The target is a YopX family protein from Robinsoniella.

Target sequence: MKVGANMRQIIFRGKQIGTGKWIQGYLFRIWDRAYILWGTCNDIPCRIEVEPETVCQGTGLKDKNDKEIYEGDIFVMNDPRLKHTVEWHDTGFMGKQHGTYGSYVGLSHWRDKIVVIGNVHDN

Starting binder sequence: GMKKLRKDIERLAEKLMKIMIKVNESLENSESEEKKQKLFKEMAKLKKEFKKVKKKIKKEAKKDPKGTKEMVDDYKYMLNVFKNLYDQLPNFQ

Co-folded model of the target and the binder:
């Protein structure tokens, strides 16, 4: 589990098996399967099985449209031709600029400019 | 043997998933002291269940280390989840 210095809940998402739709919530794994938990129904955990390879950790930050930013998200800022992918770098999640070997931008500093346009698992 | 242990692990997983939801909901909302005390009691009971399952896994792992690898890995994962939730309990006080 990748953790910044925040004690806030770690939210994950994954693609629901069968539909391919993104589901977000709390991650639970057992028997080589992955589940996203999002509440209880009649004192039983509401859970949805997701494709394990698509599980993405939430960064705890939101883009300028108030959408949670996840690991593997692809985003742009002022120039829509300059894409970045969210990945863990050094001590936190950062945006790696496409077409470079080590150009990273901080997510918290630039969040008012960030627009998530997809994720590496969308294709 | 292995079928009973697998069922015990599944029961442990279900209880852990239920507790995960309750702890996270309590952290997001103001909960009554009665509900918080009930949650502490459930966590303490679940801790005892982890200890019982650990002993059963160790016994079966001596007999068949390769056949119990998945169960050992799942137990370790669940224990880490439980410990993370348990560490959040001071925030209720």

All structures and binding outcomes here are computed rather than measured, and may be mistaken.

In the starting binder, Asn24 hydrogen-bonds to target Gln9 and touches target Tyr26, while Glu70 rests on target Trp31 near the like-charged Asp32. Would N24Q with E70F be worth keeping?

Not especially; predicted binding barely changes. Gln24 reaches the target's Arg8, Tyr26 and Gln9 backbone, while Phe70 only grazes Trp31. The starting binder remains the reference, the design on which each variant is built until one improves on it.

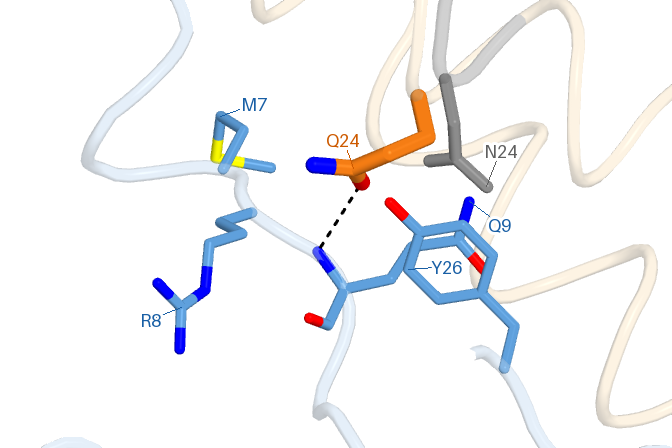
N24Q beside target Arg8, Gln9 and Tyr26, with the old side chain gray, the new one orange and target residues blue. Each close-up shows one of several predicted models, with close polar atoms joined by dashes; the discussion ignores those that don't recur across predictions.

Binder Glu28 skims target Tyr26, and binder Tyr77 lies against the target's Phe28 and Arg29, hydrogen-bonding to its Leu27 and Arg29 backbone. Do E28W and Y77L tighten or loosen the modelled complex?

They loosen it greatly, leaving no reliable binding arrangement. Leucine cannot make tyrosine's side-chain hydrogen bonds, a plausible cause, though the tryptophan may contribute.

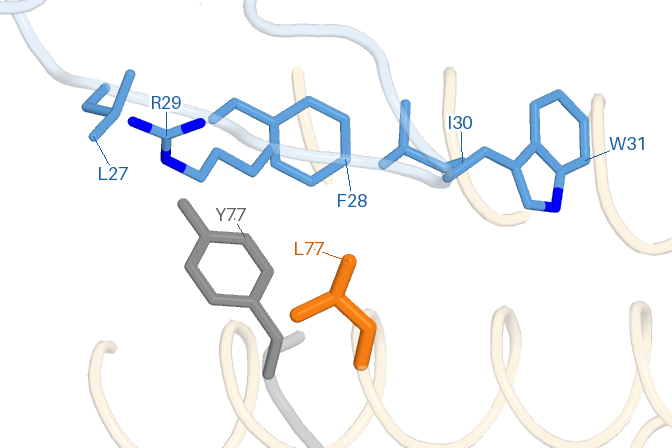
Y77L beside target Leu27, Phe28 and Arg29.

Binder Met17 touches target Phe28, Leu37 and Arg47; binder Ile21 touches target Tyr26 and Leu37; binder Met78 meets target Phe28. M17L, I21L and M78Y together: gain, loss, or wash?

A large predicted loss. The binder cannot be placed with confidence. This hydrophobic patch may be sensitive to side-chain shape, but no single mutation can be blamed.

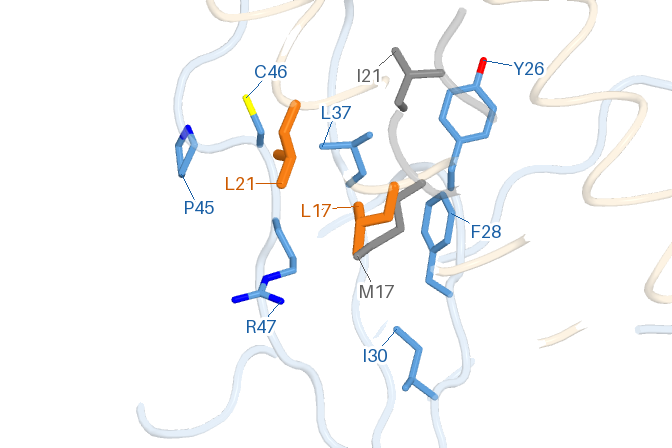
M17L and I21L beside target Tyr26, Phe28, Leu37 and Arg47.

The binder's Arg6 rests on target Trp31, its Lys18 brushes target Pro45, and its Met78 contacts target Phe28. Can you tell whether R6L, K18G and M78W improve affinity?

Predicted affinity drops sharply, and no dependable pose emerges. Glycine may weaken the first helix, and tryptophan may be too bulky beside Phe28.

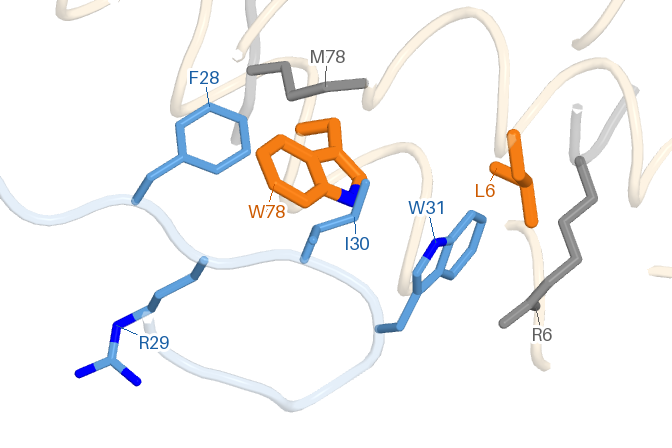
M78W and R6L, overlaid on the reference pose, near target Phe28 and Trp31.

Binder Lys22 has no lasting target contact, whereas binder Asn24 engages target Gln9 and Tyr26. Is binding enhanced by K22Y with N24R?

No, it is predicted to be much diminished. The new contacts are uncertain, but long, charged arginine may fit poorly where the neutral amides asparagine and glutamine are accommodated.

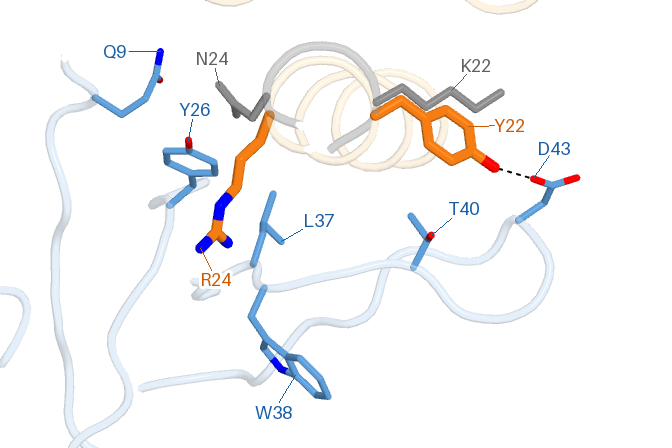
N24R and K22Y with target Gln9, Tyr26, Thr40 and Asp43.

Binder Ile21 sits on target Tyr26 and Leu37, while binder Lys18 and Glu28 graze target Pro45 and Tyr26, respectively. Would K18R, I21Y and E28Q be worth adopting?

No, predicted binding declines. Tyr21 spreads across the target's Tyr26, Leu37 through Thr40, and Pro45, hydrogen-bonding to the Gly39 backbone. Arg18 meets target Pro45, and Gln28 bonds to target Tyr26. But the binder shifts: its Arg6 and Ile9 leave target Trp31, and its Ala13 leaves target Phe28. Those losses may outweigh the added contacts.

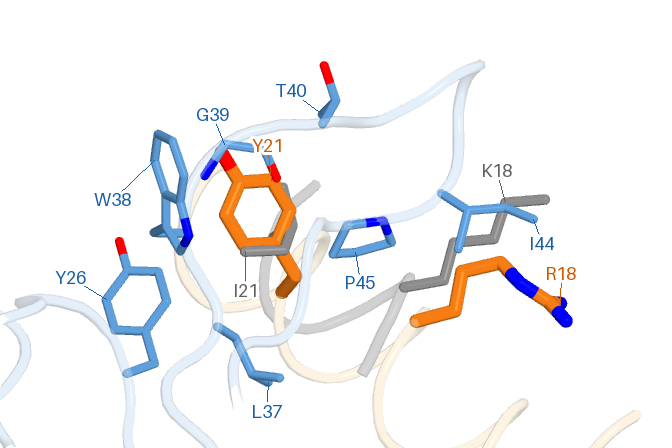
I21Y and K18R beside target Tyr26, Leu37, Gly39 and Pro45.

Binder Met17 covers target Phe28, Leu37 and Arg47; binder Asn24 bonds to target Gln9; binder Glu28 skims target Tyr26. Do M17V, N24Y and E28S tighten or loosen the computed complex?

They loosen it severely, with no trustworthy placement. Valine is shorter than methionine and less suited to a helix, which could matter, although the other mutations cloud the cause.

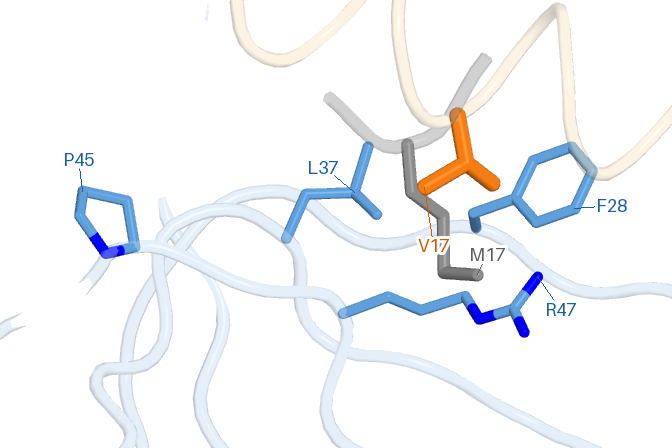
M17V beside target Phe28, Leu37, Pro45 and Arg47.

Binder Arg6 leans on target Trp31, and binder Tyr77 bonds to the target backbone at Leu27 and Arg29. R6F with Y77I: gain, loss, or wash?

A predicted loss. Phe6 retains the Trp31 contact, but Ile77 holds nothing steadily. Binder Met71 also loses target Trp31, and binder Asp74 loses target Ile30 and its bond to the Trp31 backbone. Tyrosine probably helps seat the third helix, which carries both residues.

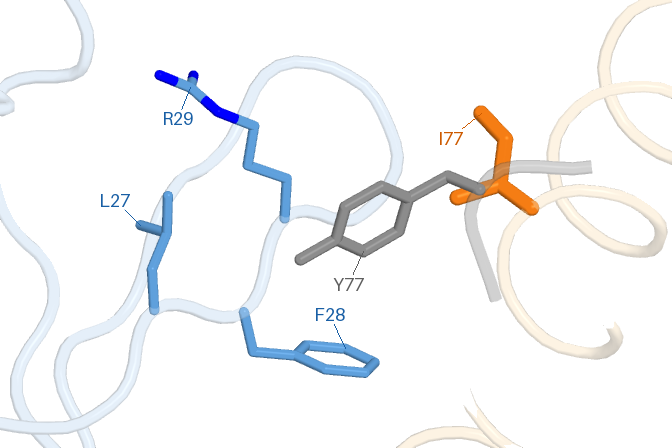
Y77I beside target Leu27, Phe28 and Arg29.

Binder Ile9 and Met78 touch target Trp31 and Phe28, respectively, while binder Leu27 has no regular partner. Do I9F, L27Y and M78L improve affinity?

No, computed affinity is about steady. Phe9 keeps target Trp31, Tyr27 reaches target Met7 and Arg8, and Leu78 moves to target Ile30. Gains may be offset by losses, such as binder Arg6 and Glu70 leaving Trp31.

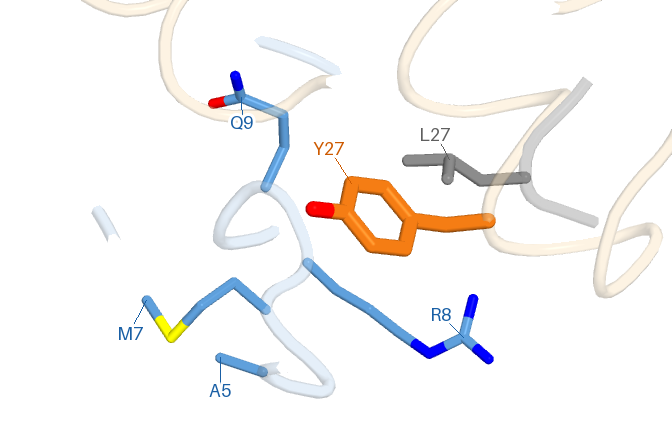
L27Y beside target Met7, Arg8 and Gln9.

Binder Met71 presses on target Trp31, binder Glu28 lightly meets target Tyr26, and binder Leu27 lacks a stable contact. Is binding enhanced by L27I, E28G and M71N?

No, it is greatly diminished in the prediction, and the pose is unresolved. Polar asparagine may be a poor partner for the tryptophan ring, and glycine may destabilize the first helix.

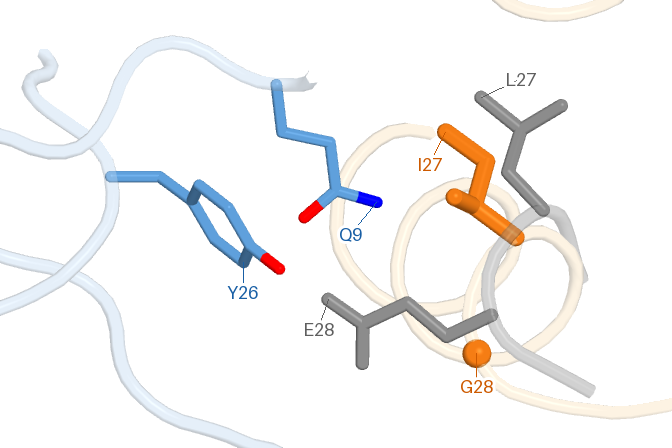
L27I and E28G, overlaid on the reference pose, near target Gln9 and Tyr26.

Binder Met17 lies on target Phe28, Leu37 and Arg47, binder Asn24 engages target Gln9 and Tyr26, and binder Leu27 holds nothing firmly. Would M17R, N24Q and L27I be worth keeping?

No, predicted binding falls steeply, without a credible pose. Since N24Q is tolerated alongside E70F, suspicion falls more on placing arginine's charge against hydrophobic Phe28 and Leu37, though L27I is not excluded here.

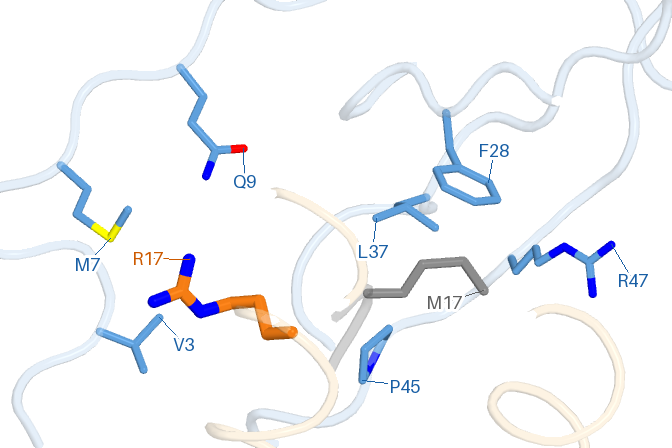
M17R with target Phe28, Leu37, Pro45 and Arg47.

Binder Glu14 forms a salt bridge with target Arg47, while binder Leu27 has no consistent partner. Do E14V and L27S tighten or loosen the modelled complex?

They loosen it. Val14 makes no lasting contact, Ser27 only brushes target Arg8, and binder Met20 leaves target Leu37, although binder Gln88 gains target Met7. Losing the salt bridge with no replacement contact at position 14 may be the cost.

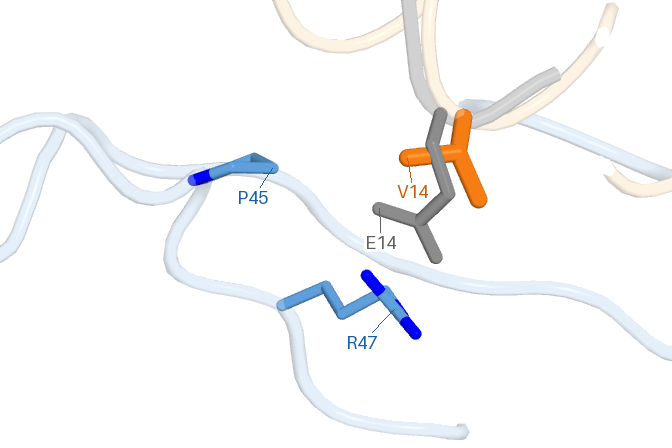
E14V beside target Pro45 and Arg47.

Binder Leu16 and Met17 both contact target Phe28, and binder Asn84 just reaches target Met1. L16F, M17L and N84F: gain, loss, or wash?

A heavy predicted loss, with no reliable arrangement to inspect. Crowding around Phe28 is possible. Every variant replacing Met17 so far fares much worse, suggesting that its flexible chain matters, though it never changes alone.

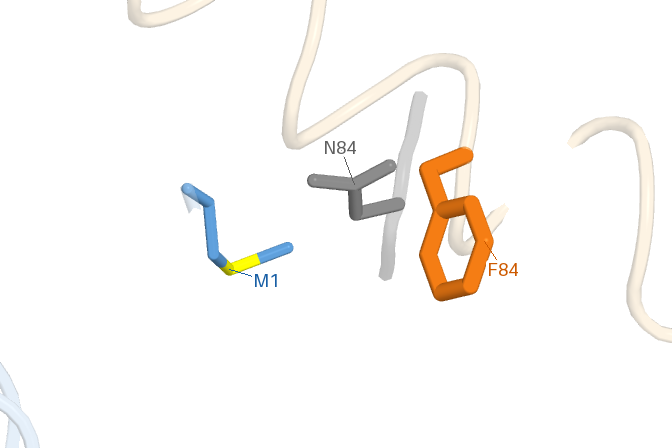
N84F, overlaid on the reference pose, near target Met1.

Binder Glu10 touches target Trp31, binder Leu27 lacks a steady contact, and binder Tyr77 grips the target strand around Phe28. Would you expect E10D, L27G and Y77H to improve affinity?

Computed affinity drops. Asp10 gains a hydrogen bond to Trp31, but His77 scarcely reaches target Arg29, and binder Asp74 loses target Ile30. Histidine seems too short to reproduce tyrosine's bonds to the backbone, and glycine may add a helix penalty.

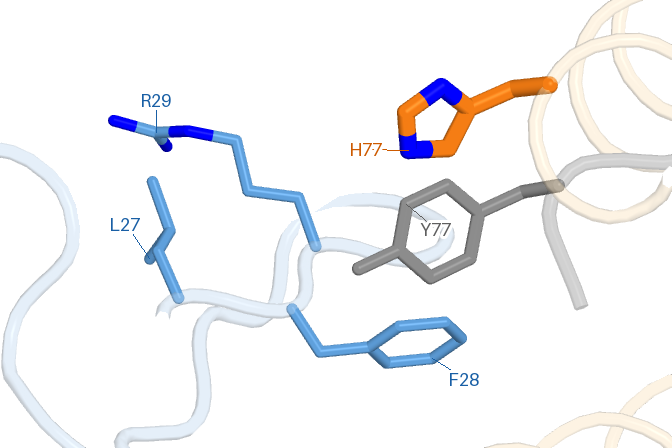
Y77H beside target Leu27, Phe28 and Arg29.

Binder Glu14 pairs with target Arg47, and binder Met71 rests against target Trp31. Is binding enhanced by E14M with M71F?

Yes, predicted binding is enhanced, and this variant becomes the reference. Met14 settles on target Pro45 and Phe71 on Trp31, although binder Met20 slips from target Leu37 and binder Tyr77 loses its bond to target Leu27. Unlike valine, methionine replaces the salt bridge with a nonpolar contact, while phenylalanine offers aromatic packing. Either or both could explain the gain.

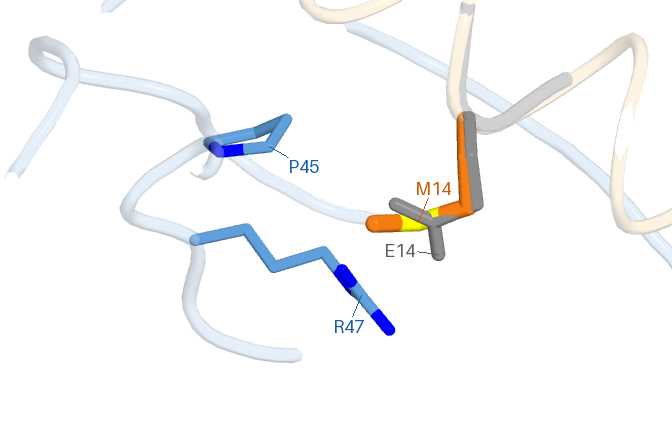
E14M beside target Pro45 and Arg47.

In this reference, binder Met20 grazes target Tyr26, Leu27, Phe28 and Leu37, binder Glu28 hydrogen-bonds to target Tyr26, and binder Leu46, in the second helix, has no regular target contact. Would M20L, E28K and L46I be worth adopting?

Yes, predicted binding improves, and all three join the reference. Leu20 rests on Tyr26, Lys28 meets target Gln9, and binder Glu25 takes over the hydrogen bond to Tyr26. Ile46 stays out of the interface. A closer fit around Tyr26 is plausible, but the contributions cannot be separated.

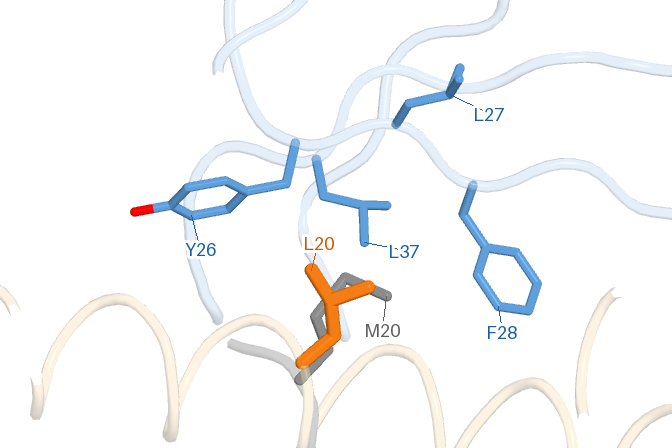
M20L beside target Tyr26, Leu27, Phe28 and Leu37.

Binder Leu27 now brushes target Gln9, binder Glu70 touches target Trp31 near Asp32, and the binder's loop residue Asn91 has no firm partner. Do L27A, E70S and N91F tighten or loosen the complex?

Neither; modelled binding is essentially unchanged, and the reference stands. Phe91 finds target Arg8, while Ala27 and Ser70 make no sustained contact. The new packing and reduced charge repulsion may balance the lost Trp31 contact.

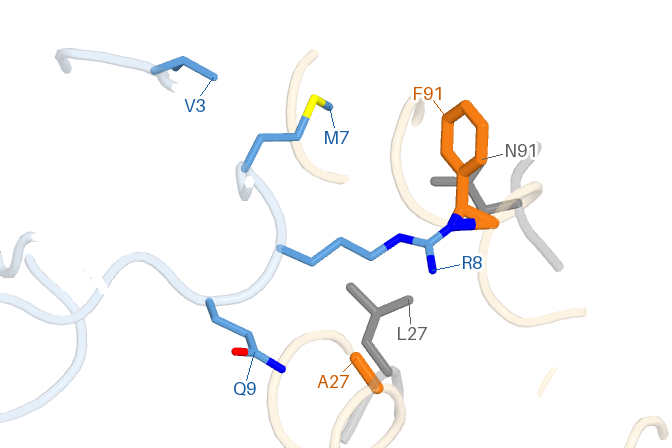
N91F and L27A with target Met7, Arg8 and Gln9.

Binder Ile21 contacts target Leu37, Gly39, Thr40 and Pro45, and binder Leu27 skims target Gln9. Binder Asp74 touches target Ile30 and Trp31, bonding to the latter's backbone. I21V, L27I and D74Q: gain, loss, or wash?

A predicted gain, and all three are kept. Gln74 hydrogen-bonds to the target backbone at both Arg29 and Trp31. Val21 retains its partners except Pro45, Ile27 has no steady partner, and binder Met17 loses target Arg47. Binder Glu70 no longer sits close to target Asp32. Glutamine's longer reach and the eased repulsion may help, though no mutation is isolated.

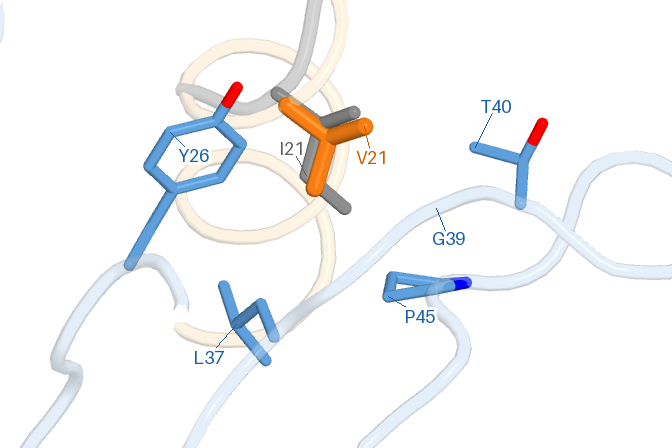
I21V beside target Leu37, Gly39, Thr40 and Pro45.

This variant is the best overall, with a confidently modelled interface and far better predicted binding than the start. It carries E14M, M20L, I21V, L27I, E28K, L46I, M71F and D74Q.

Final binder sequence: GMKKLRKDIERLAMKLMKILVKVNESIKNSESEEKKQKLFKEMAKIKKEFKKVKKKIKKEAKKDPKGTKEFVDQYKYMLNVFKNLYDQLPNFQ

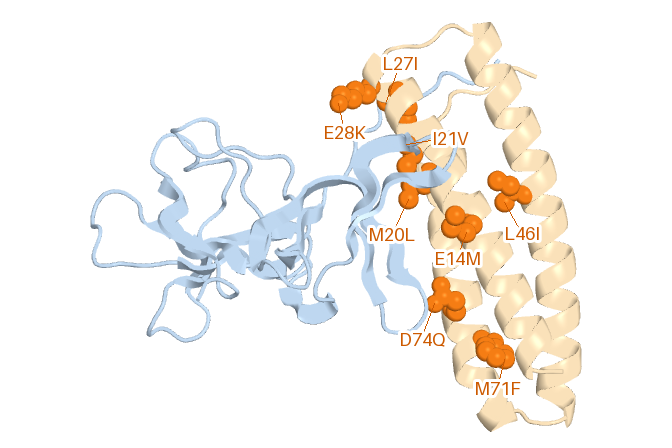
The whole final complex, with the target pale blue, the binder pale orange and side chains that differ from the start as orange spheres.

The predictions favor a binder whose first and third helices cover the target's aromatic and nonpolar residues. Binder Ala13, Leu16, Met17 and Met78 surround target Phe28, while binder Arg6, Ile9, Glu10, Glu70 and aromatic Phe71 gather at target Trp31. A long nonpolar side chain at binder position 14 reaches target Pro45, and modest aliphatic ones at 20 and 21 suit the surface around target Tyr26 and Leu37. The favored polar groups reach the target's backbone: binder Tyr77 at Arg29, binder Gln74 at Arg29 and Trp31.

The predictions argue against replacing binder Met17 or Tyr77, putting bulky aromatics at 21 or 78, arginine or tyrosine at 24, valine at 14 or asparagine at 71, and introducing glycine into the first helix. Each caution is an inference from mutations made in combination.